Biochemist: A binder for this site on phosphoribosyl-AMP cyclohydrolase has to cover exposed hydrophobic side chains while accommodating the lysines, arginine and aspartates around them. How does a small helical protein manage both?

The target sequence is: MITVEEVNKAQESWGYGIVKIGELKSSLKECRMYALNFIKKMYNFDNGSVQFKPTKAADSQFRNDLKGALSYFIADDSDYNEDGGFAINPWTKVEFQNNSINIYDDIAIAMGNYFFTDLNGGKTKVEYSFVYKKNDLGKLKIILHHSSLPYSK

The starting minibinder is: SILEFIVKQFLNILDERQKQSSGRTEEEIDEEDEEEAQAVLNAVAAAGFSFDEIIELSELMSRALRPYRARRAGGGGSSRRRRRRRRRQ

Modelled complex:
Amino acid sequence: MITVEEVNKAQESWGYGIVKIGELKSSLKECRMYALNFIKKMYNFDNGSVQFKPTKAADSQFRNDLKGALSYFIADDSDYNEDGGFAINPWTKVEFQNNSINIYDDIAIAMGNYFFTDLNGGKTKVEYSFVYKKNDLGKLKIILHHSSLPYSK
Amino acid sequence: SILEFIVKQFLNILDERQKQSSGRTEEEIDEEDEEEAQAVLNAVAAAGFSFDEIIELSELMSRALRPYRARRAGGGGSSRRRRRRRRRQ
């Protein structure tokens, strides 16, 4: 069974990882290795399919494997020239505000806003949908992540 | 290939660690296995492998861990784990 507390913890861990990747940006080797481990821990790439549409991916909109997801977060992959590295902006804080969390046995669906604080203290509001699945070892993994900017006129 | 050799050595390390295990939960063992996998990736990075090779090695080790864990768990009793199966056409 998944609990709301487990979802909140997964979101906190995700936000911590994003901030940490940004802190490591000037140390390419450390940044790459940390980001690789972060993605493997948070997302279900090792054990199944993951549906990922990150906000700024336009040409290769869907990053449904480890390599494409990694490039979205840290860039520097010639197969994904559009990527600037979302996590190496960097961000100093990530805050989640769930609108709703629905739990169905070993699946949890969360929709809401997260707020990314940059080095100047500016906040960017983004919308998310996350679907989490608890695997056979009791680990909560992301199986769907869709992220977009709020509608603006 | 050299990456397949590294995976074989990784599994050998896990086997030796299991021979010394007592009183650990499956979750604790799995966490230690993931820590060892990360240590292997760090060592390979230090040895100058390309990042593409490191990503490939990471995927190879993850795929190897699934049947390794099933073999470990299945030898002791009636415990069953859900498995994803590839669809056949």

Structural biologist: Its second and third helices lie against the target's helices and neighboring loops. Every structure and outcome here comes from a prediction, with nothing measured in an assay.

Biochemist: The first trial puts lysine in place of the binder's Glu27. What happens?

Structural biologist: Predicted binding is stronger. Glu27, in the second helix, has no lasting contact with the target. Lysine rests against the target's Leu137 and hydrogen-bonds to its backbone, so its long, amine-tipped chain probably adds a hold on that loop. This becomes the incumbent, the best design so far and the basis for the next substitution.

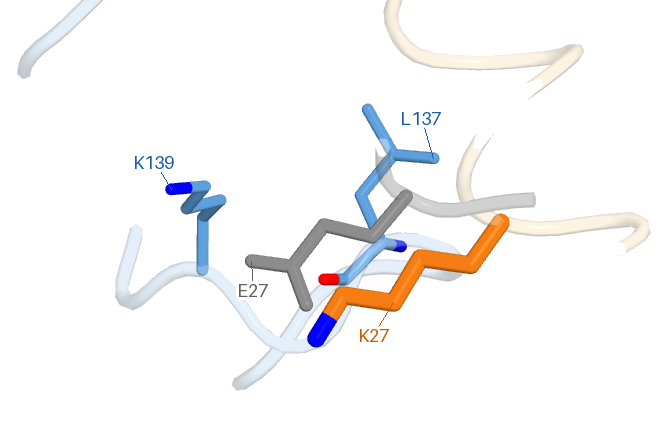
Lysine in place of Glu27, near target Leu137 and Lys139, with the old side chain gray, the new one orange and target residues blue. In every panel, a dashed line is a polar contact in that particular model; only those that persist from model to model count as bonds in the text.

Biochemist: What about methionine in place of Leu41, in the same helix?

Structural biologist: Computed binding goes down sharply. Leucine only grazes the target's Met33, Leu36 and Lys40, and methionine still grazes the first two. So small a contact change hardly explains the loss; leucine's branched shape may support the binder's own packing. Leu41 stays.

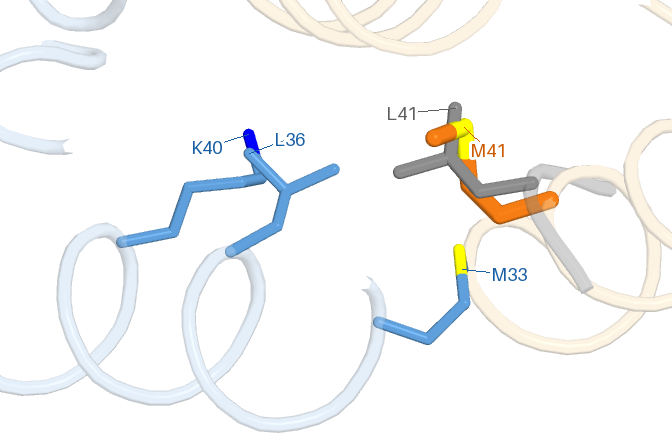
Methionine in place of Leu41, with target Met33, Leu36 and Lys40.

Biochemist: And glycine in place of Ser58, in the third helix?

Structural biologist: That is expected to hurt badly. Serine hydrogen-bonds to the target's Lys40, whereas the variant cannot be placed on the target with confidence. Glycine removes the hydroxyl and tends to loosen helices, and either could be responsible. The serine is retained.

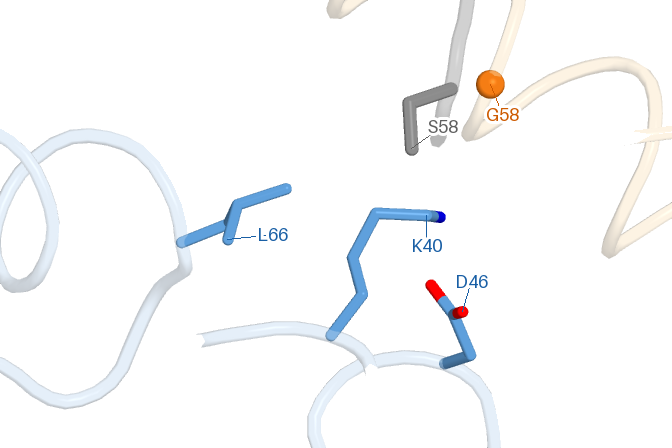
Glycine in place of Ser58, with target Lys40, Asp46 and Leu66.

Biochemist: How does phenylalanine fare in place of Ala45?

Structural biologist: The calculation favors it. Alanine, in the second helix, touches the target's Met33; the ring keeps that contact and also reaches target Lys29. Covering the hydrocarbon part of that lysine may help in this design. Phe45 joins Lys27 in the incumbent.

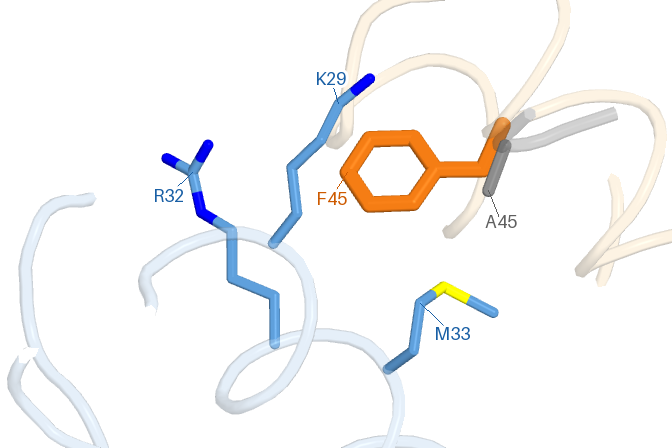
Phenylalanine in place of Ala45, with target Lys29, Arg32 and Met33.

Biochemist: Suppose tryptophans go in place of both Phe51 and Asp52 in the third helix.

Structural biologist: Predicted binding is weaker. Trp51 meets the same target residues as phenylalanine: Arg32, Leu36 and Leu70. Trp52 lies against target Lys67 and Asp77, where aspartate had a salt bridge to the first and a like-charge approach to the second. Added bulk or the lost bridge could matter, but this trial cannot separate them. Neither tryptophan is kept.

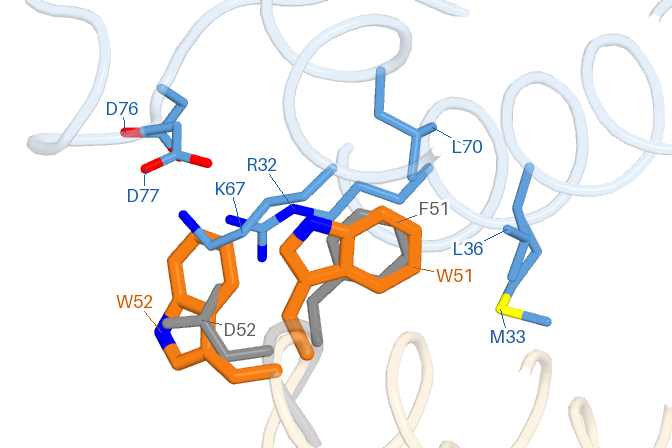
Tryptophans in place of Phe51 and Asp52, with target Arg32, Leu36, Lys67, Leu70 and Asp77.

Biochemist: What follows from leucine in place of Glu31, in the second helix?

Structural biologist: It is strongly disfavored by the calculation, which finds no reliable arrangement for the complex. Glu31 forms a salt bridge with the target's Lys139 in the starting design, though it only brushes it in the incumbent. Charge complementarity may still matter, but that faint contact leaves the size of the loss unexplained. Glutamate remains.

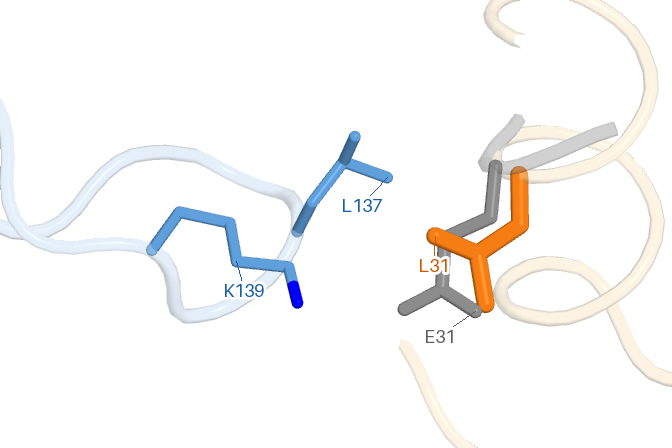
Leucine in place of Glu31, laid onto the earlier design's pose, with target Leu137 and Lys139.

Biochemist: What does glycine do in place of Leu41?

Structural biologist: Predicted binding is much weaker. Of leucine's light contacts with target Met33, Leu36 and Lys40, only the first survives. Since methionine also fares poorly, hydrophobicity alone seems insufficient, and I infer a need for leucine's particular shape. The incumbent stands.

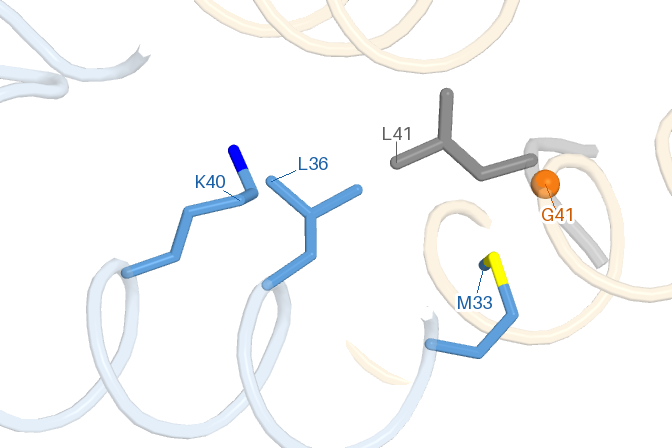
Glycine in place of Leu41, with target Met33, Leu36 and Lys40.

Biochemist: And methionine in place of Asp30?

Structural biologist: This substitution is expected to help. Both side chains reach from the second helix to the target's Leu137, and the binder's Glu31 now settles against that leucine too. A flexible, nonpolar chain is plausibly a better partner for leucine than a carboxylate, which prefers water. Met30 is carried forward.

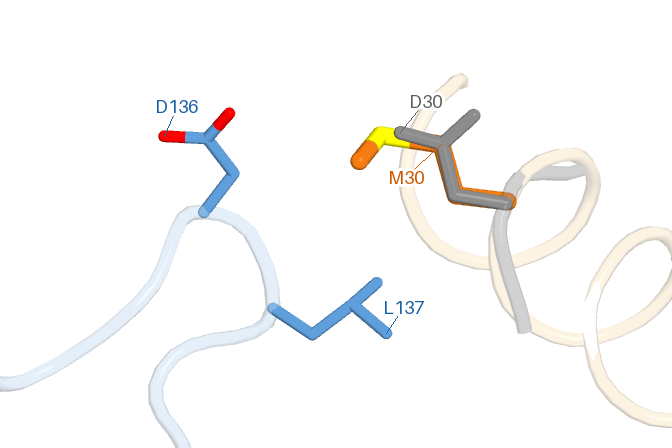
Methionine in place of Asp30, with target Asp136 and Leu137.

Biochemist: What comes of asparagine in place of Gln38, also in the second helix?

Structural biologist: Computed binding is essentially unchanged. Glutamine skims the target's Met33 and Asn37, while the shorter amide skims Asn37 and Lys40. The binder's Arg66 also gains contact with target Asn47, with no evident net benefit. Gln38 stays.

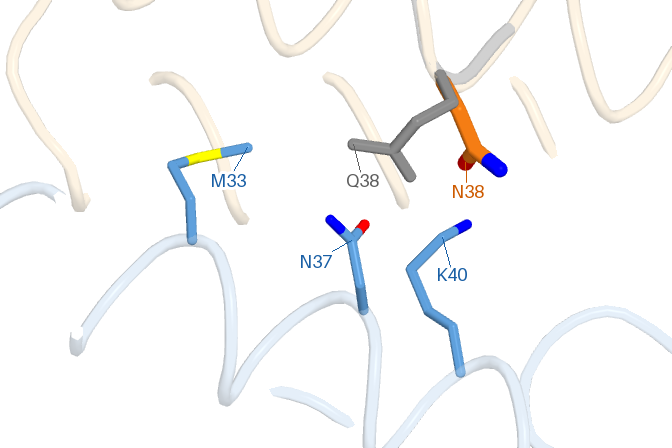
Asparagine in place of Gln38, with target Met33, Asn37 and Lys40.

Biochemist: How about histidine in place of Gln38, together with threonine in place of Arg66?

Structural biologist: The calculation has no clear preference. Histidine presses against the target's Asn37 and hydrogen-bonds to it. Threonine, in the third helix, loses arginine's glancing contacts with target Asp46 and Asn47. The effects might cancel or both be small, and neither substitution is adopted.

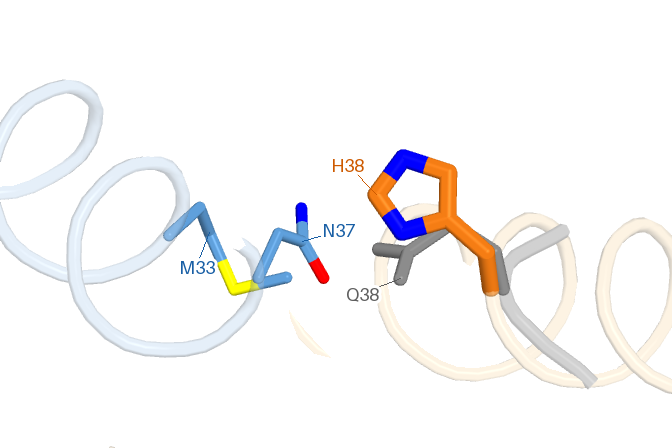
Histidine in place of Gln38, with target Met33 and Asn37.

Biochemist: What if alanine returns in place of Phe45?

Structural biologist: Predicted binding stays about level. The contact with target Lys29 goes and that with Met33 remains. The ring's earlier advantage therefore does not reappear with Met30 present. Its contribution may depend on the rest of the interface, though the contacts do not show how. The incumbent keeps Phe45.

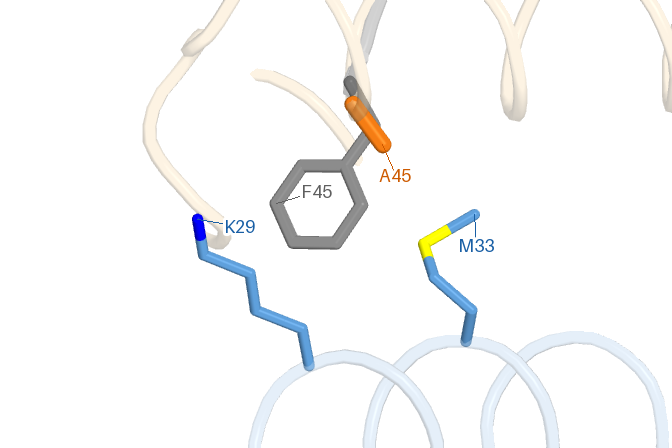
Alanine in place of Phe45, with target Lys29 and Met33.

Biochemist: And alanine in place of Gln38?

Structural biologist: It is expected to make little difference. Glutamine's slight contacts with target Met33 and Asn37 disappear and nothing steady replaces them, suggesting that they contribute little. The incumbent is unchanged.

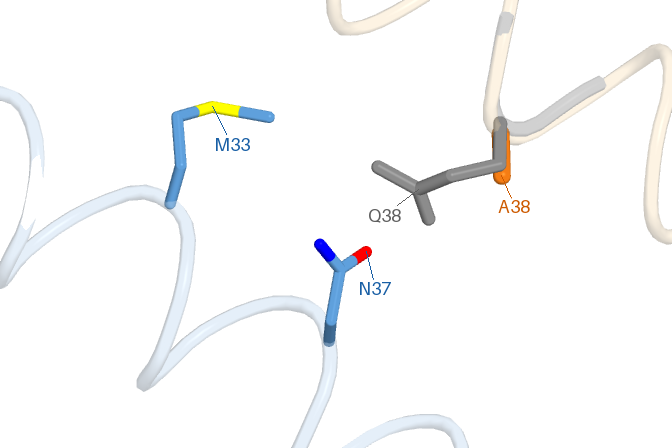
Alanine in place of Gln38, with target Met33 and Asn37.

Biochemist: What is the effect of glutamate in place of Ile55, in the third helix?

Structural biologist: Computed binding falls steeply. Isoleucine nestles against the target's Leu66, Lys67 and Leu70, while the glutamate variant has no dependable docked position. Burying a charge against two leucines probably costs more than the nearby lysine could repay. Ile55 is retained.

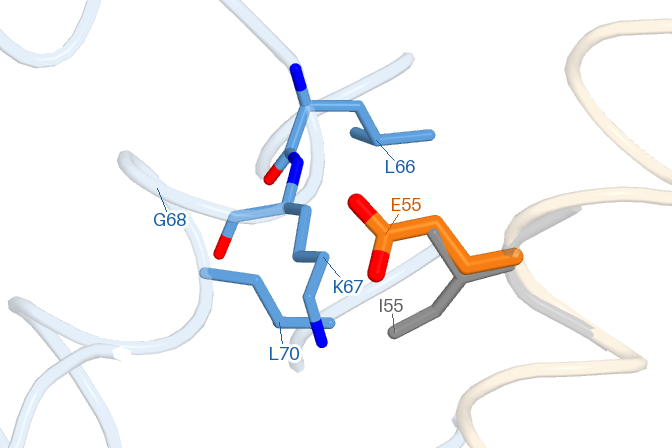
Glutamate in place of Ile55, laid onto the earlier design's pose, with target Leu66, Lys67 and Leu70.

Biochemist: What about glutamate in place of Gln38 with asparagine in place of Asp52?

Structural biologist: Predicted binding hardly moves. Glu38 gains a hydrogen bond and closer contact with target Asn37. Asn52 only brushes target Lys67 and Asp77, giving up both the salt bridge and the like-charge approach, which may offset each other. The bridge looks dispensable, at least in this pairing. Neither substitution is carried forward.

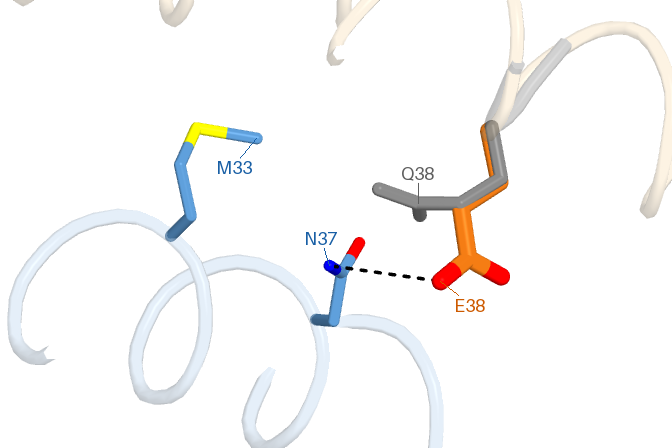
Glutamate in place of Gln38, with target Met33 and Asn37.

Biochemist: How does isoleucine do in place of Phe51?

Structural biologist: The calculation disfavors it. Isoleucine still meets target Arg32, Leu36 and Leu70, but the binder's Ile55 loses target Leu70 and its Glu59 loses target Leu66. Phenylalanine's size and flat shape may seat the third helix so that these neighbors can pack. Phe51 stays.

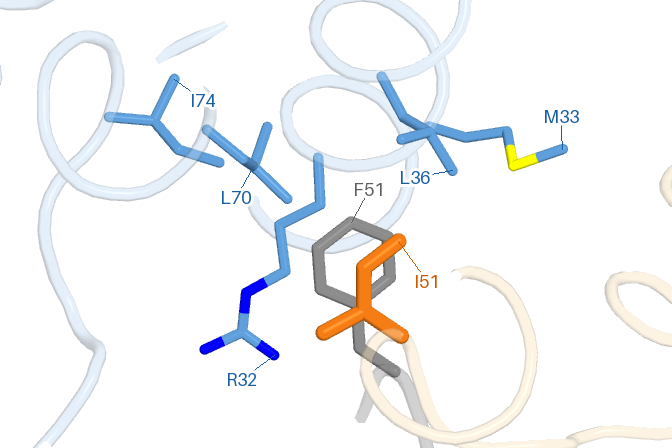
Isoleucine in place of Phe51, with target Arg32, Leu36 and Leu70.

Biochemist: And methionine in place of Ala37, along with alanine in place of Ser62?

Structural biologist: Computed binding goes up. In the second helix, Met37 lightly touches target Lys40 and Asp46, where alanine had no stable contact. In the third, Ala62 stays against Asp46 without serine's hydrogen bond. The binder's Arg66 gains contact with target Asn47, while its Glu34 comes near the like-charged Asp46. Better packing or alanine's preference for helices might outweigh those polar costs, but neither substitution can be credited alone. Both enter the incumbent.

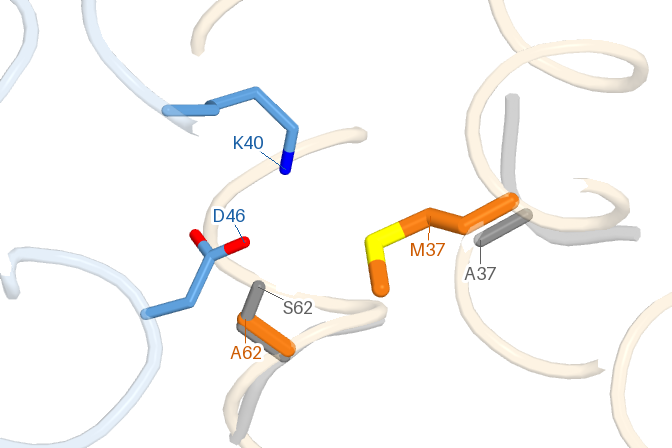
Methionine in place of Ala37 and alanine in place of Ser62, with target Lys40 and Asp46.

Biochemist: Which design is best overall?

Structural biologist: The one carrying Lys27, Met30, Met37, Phe45 and Ala62. Its predicted binding is far stronger than the starting design's, and its interface is modelled with confidence.

Its sequence is: SILEFIVKQFLNILDERQKQSSGRTEKEIMEEDEEEMQAVLNAVFAAGFSFDEIIELSELMARALRPYRARRAGGGGSSRRRRRRRRRQ

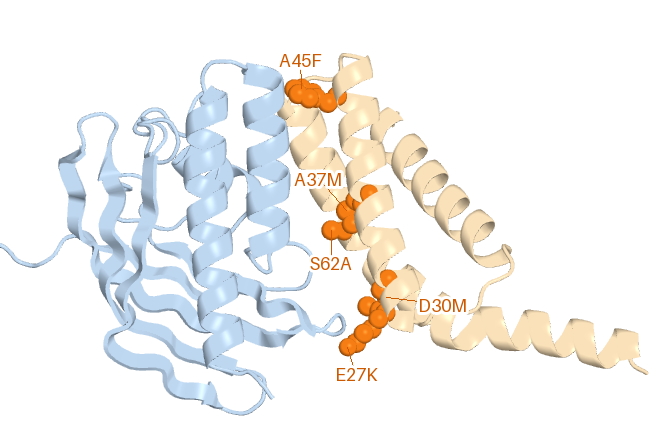
The whole final complex, with the target pale blue, the binder pale orange and side chains that differ from the start as orange spheres.

Biochemist: So what does this target want from a binder?

Structural biologist: The predictions favor a hydrophobic center, with the binder's Phe51 and Ile55 covering the target's Leu36, Leu66 and Leu70, and leucine retained at binder position 41. At target Leu137, they favor the long chains of Lys27 and Met30, the lysine also reaching the backbone. They favor keeping Ser58 as a hydrogen-bond partner for target Lys40, and the acidic Glu31 near target Lys139. Met37 and Ala62 are favored as a pair beside target Asp46.

Binder position 38 tolerates varied side chains, and the ring at 45 appears optional in the later design. The predictions argue against a negative charge at 55, glycine at 41 or 58, methionine at 41, leucine at 31, isoleucine at 51, and paired tryptophans at 51 and 52.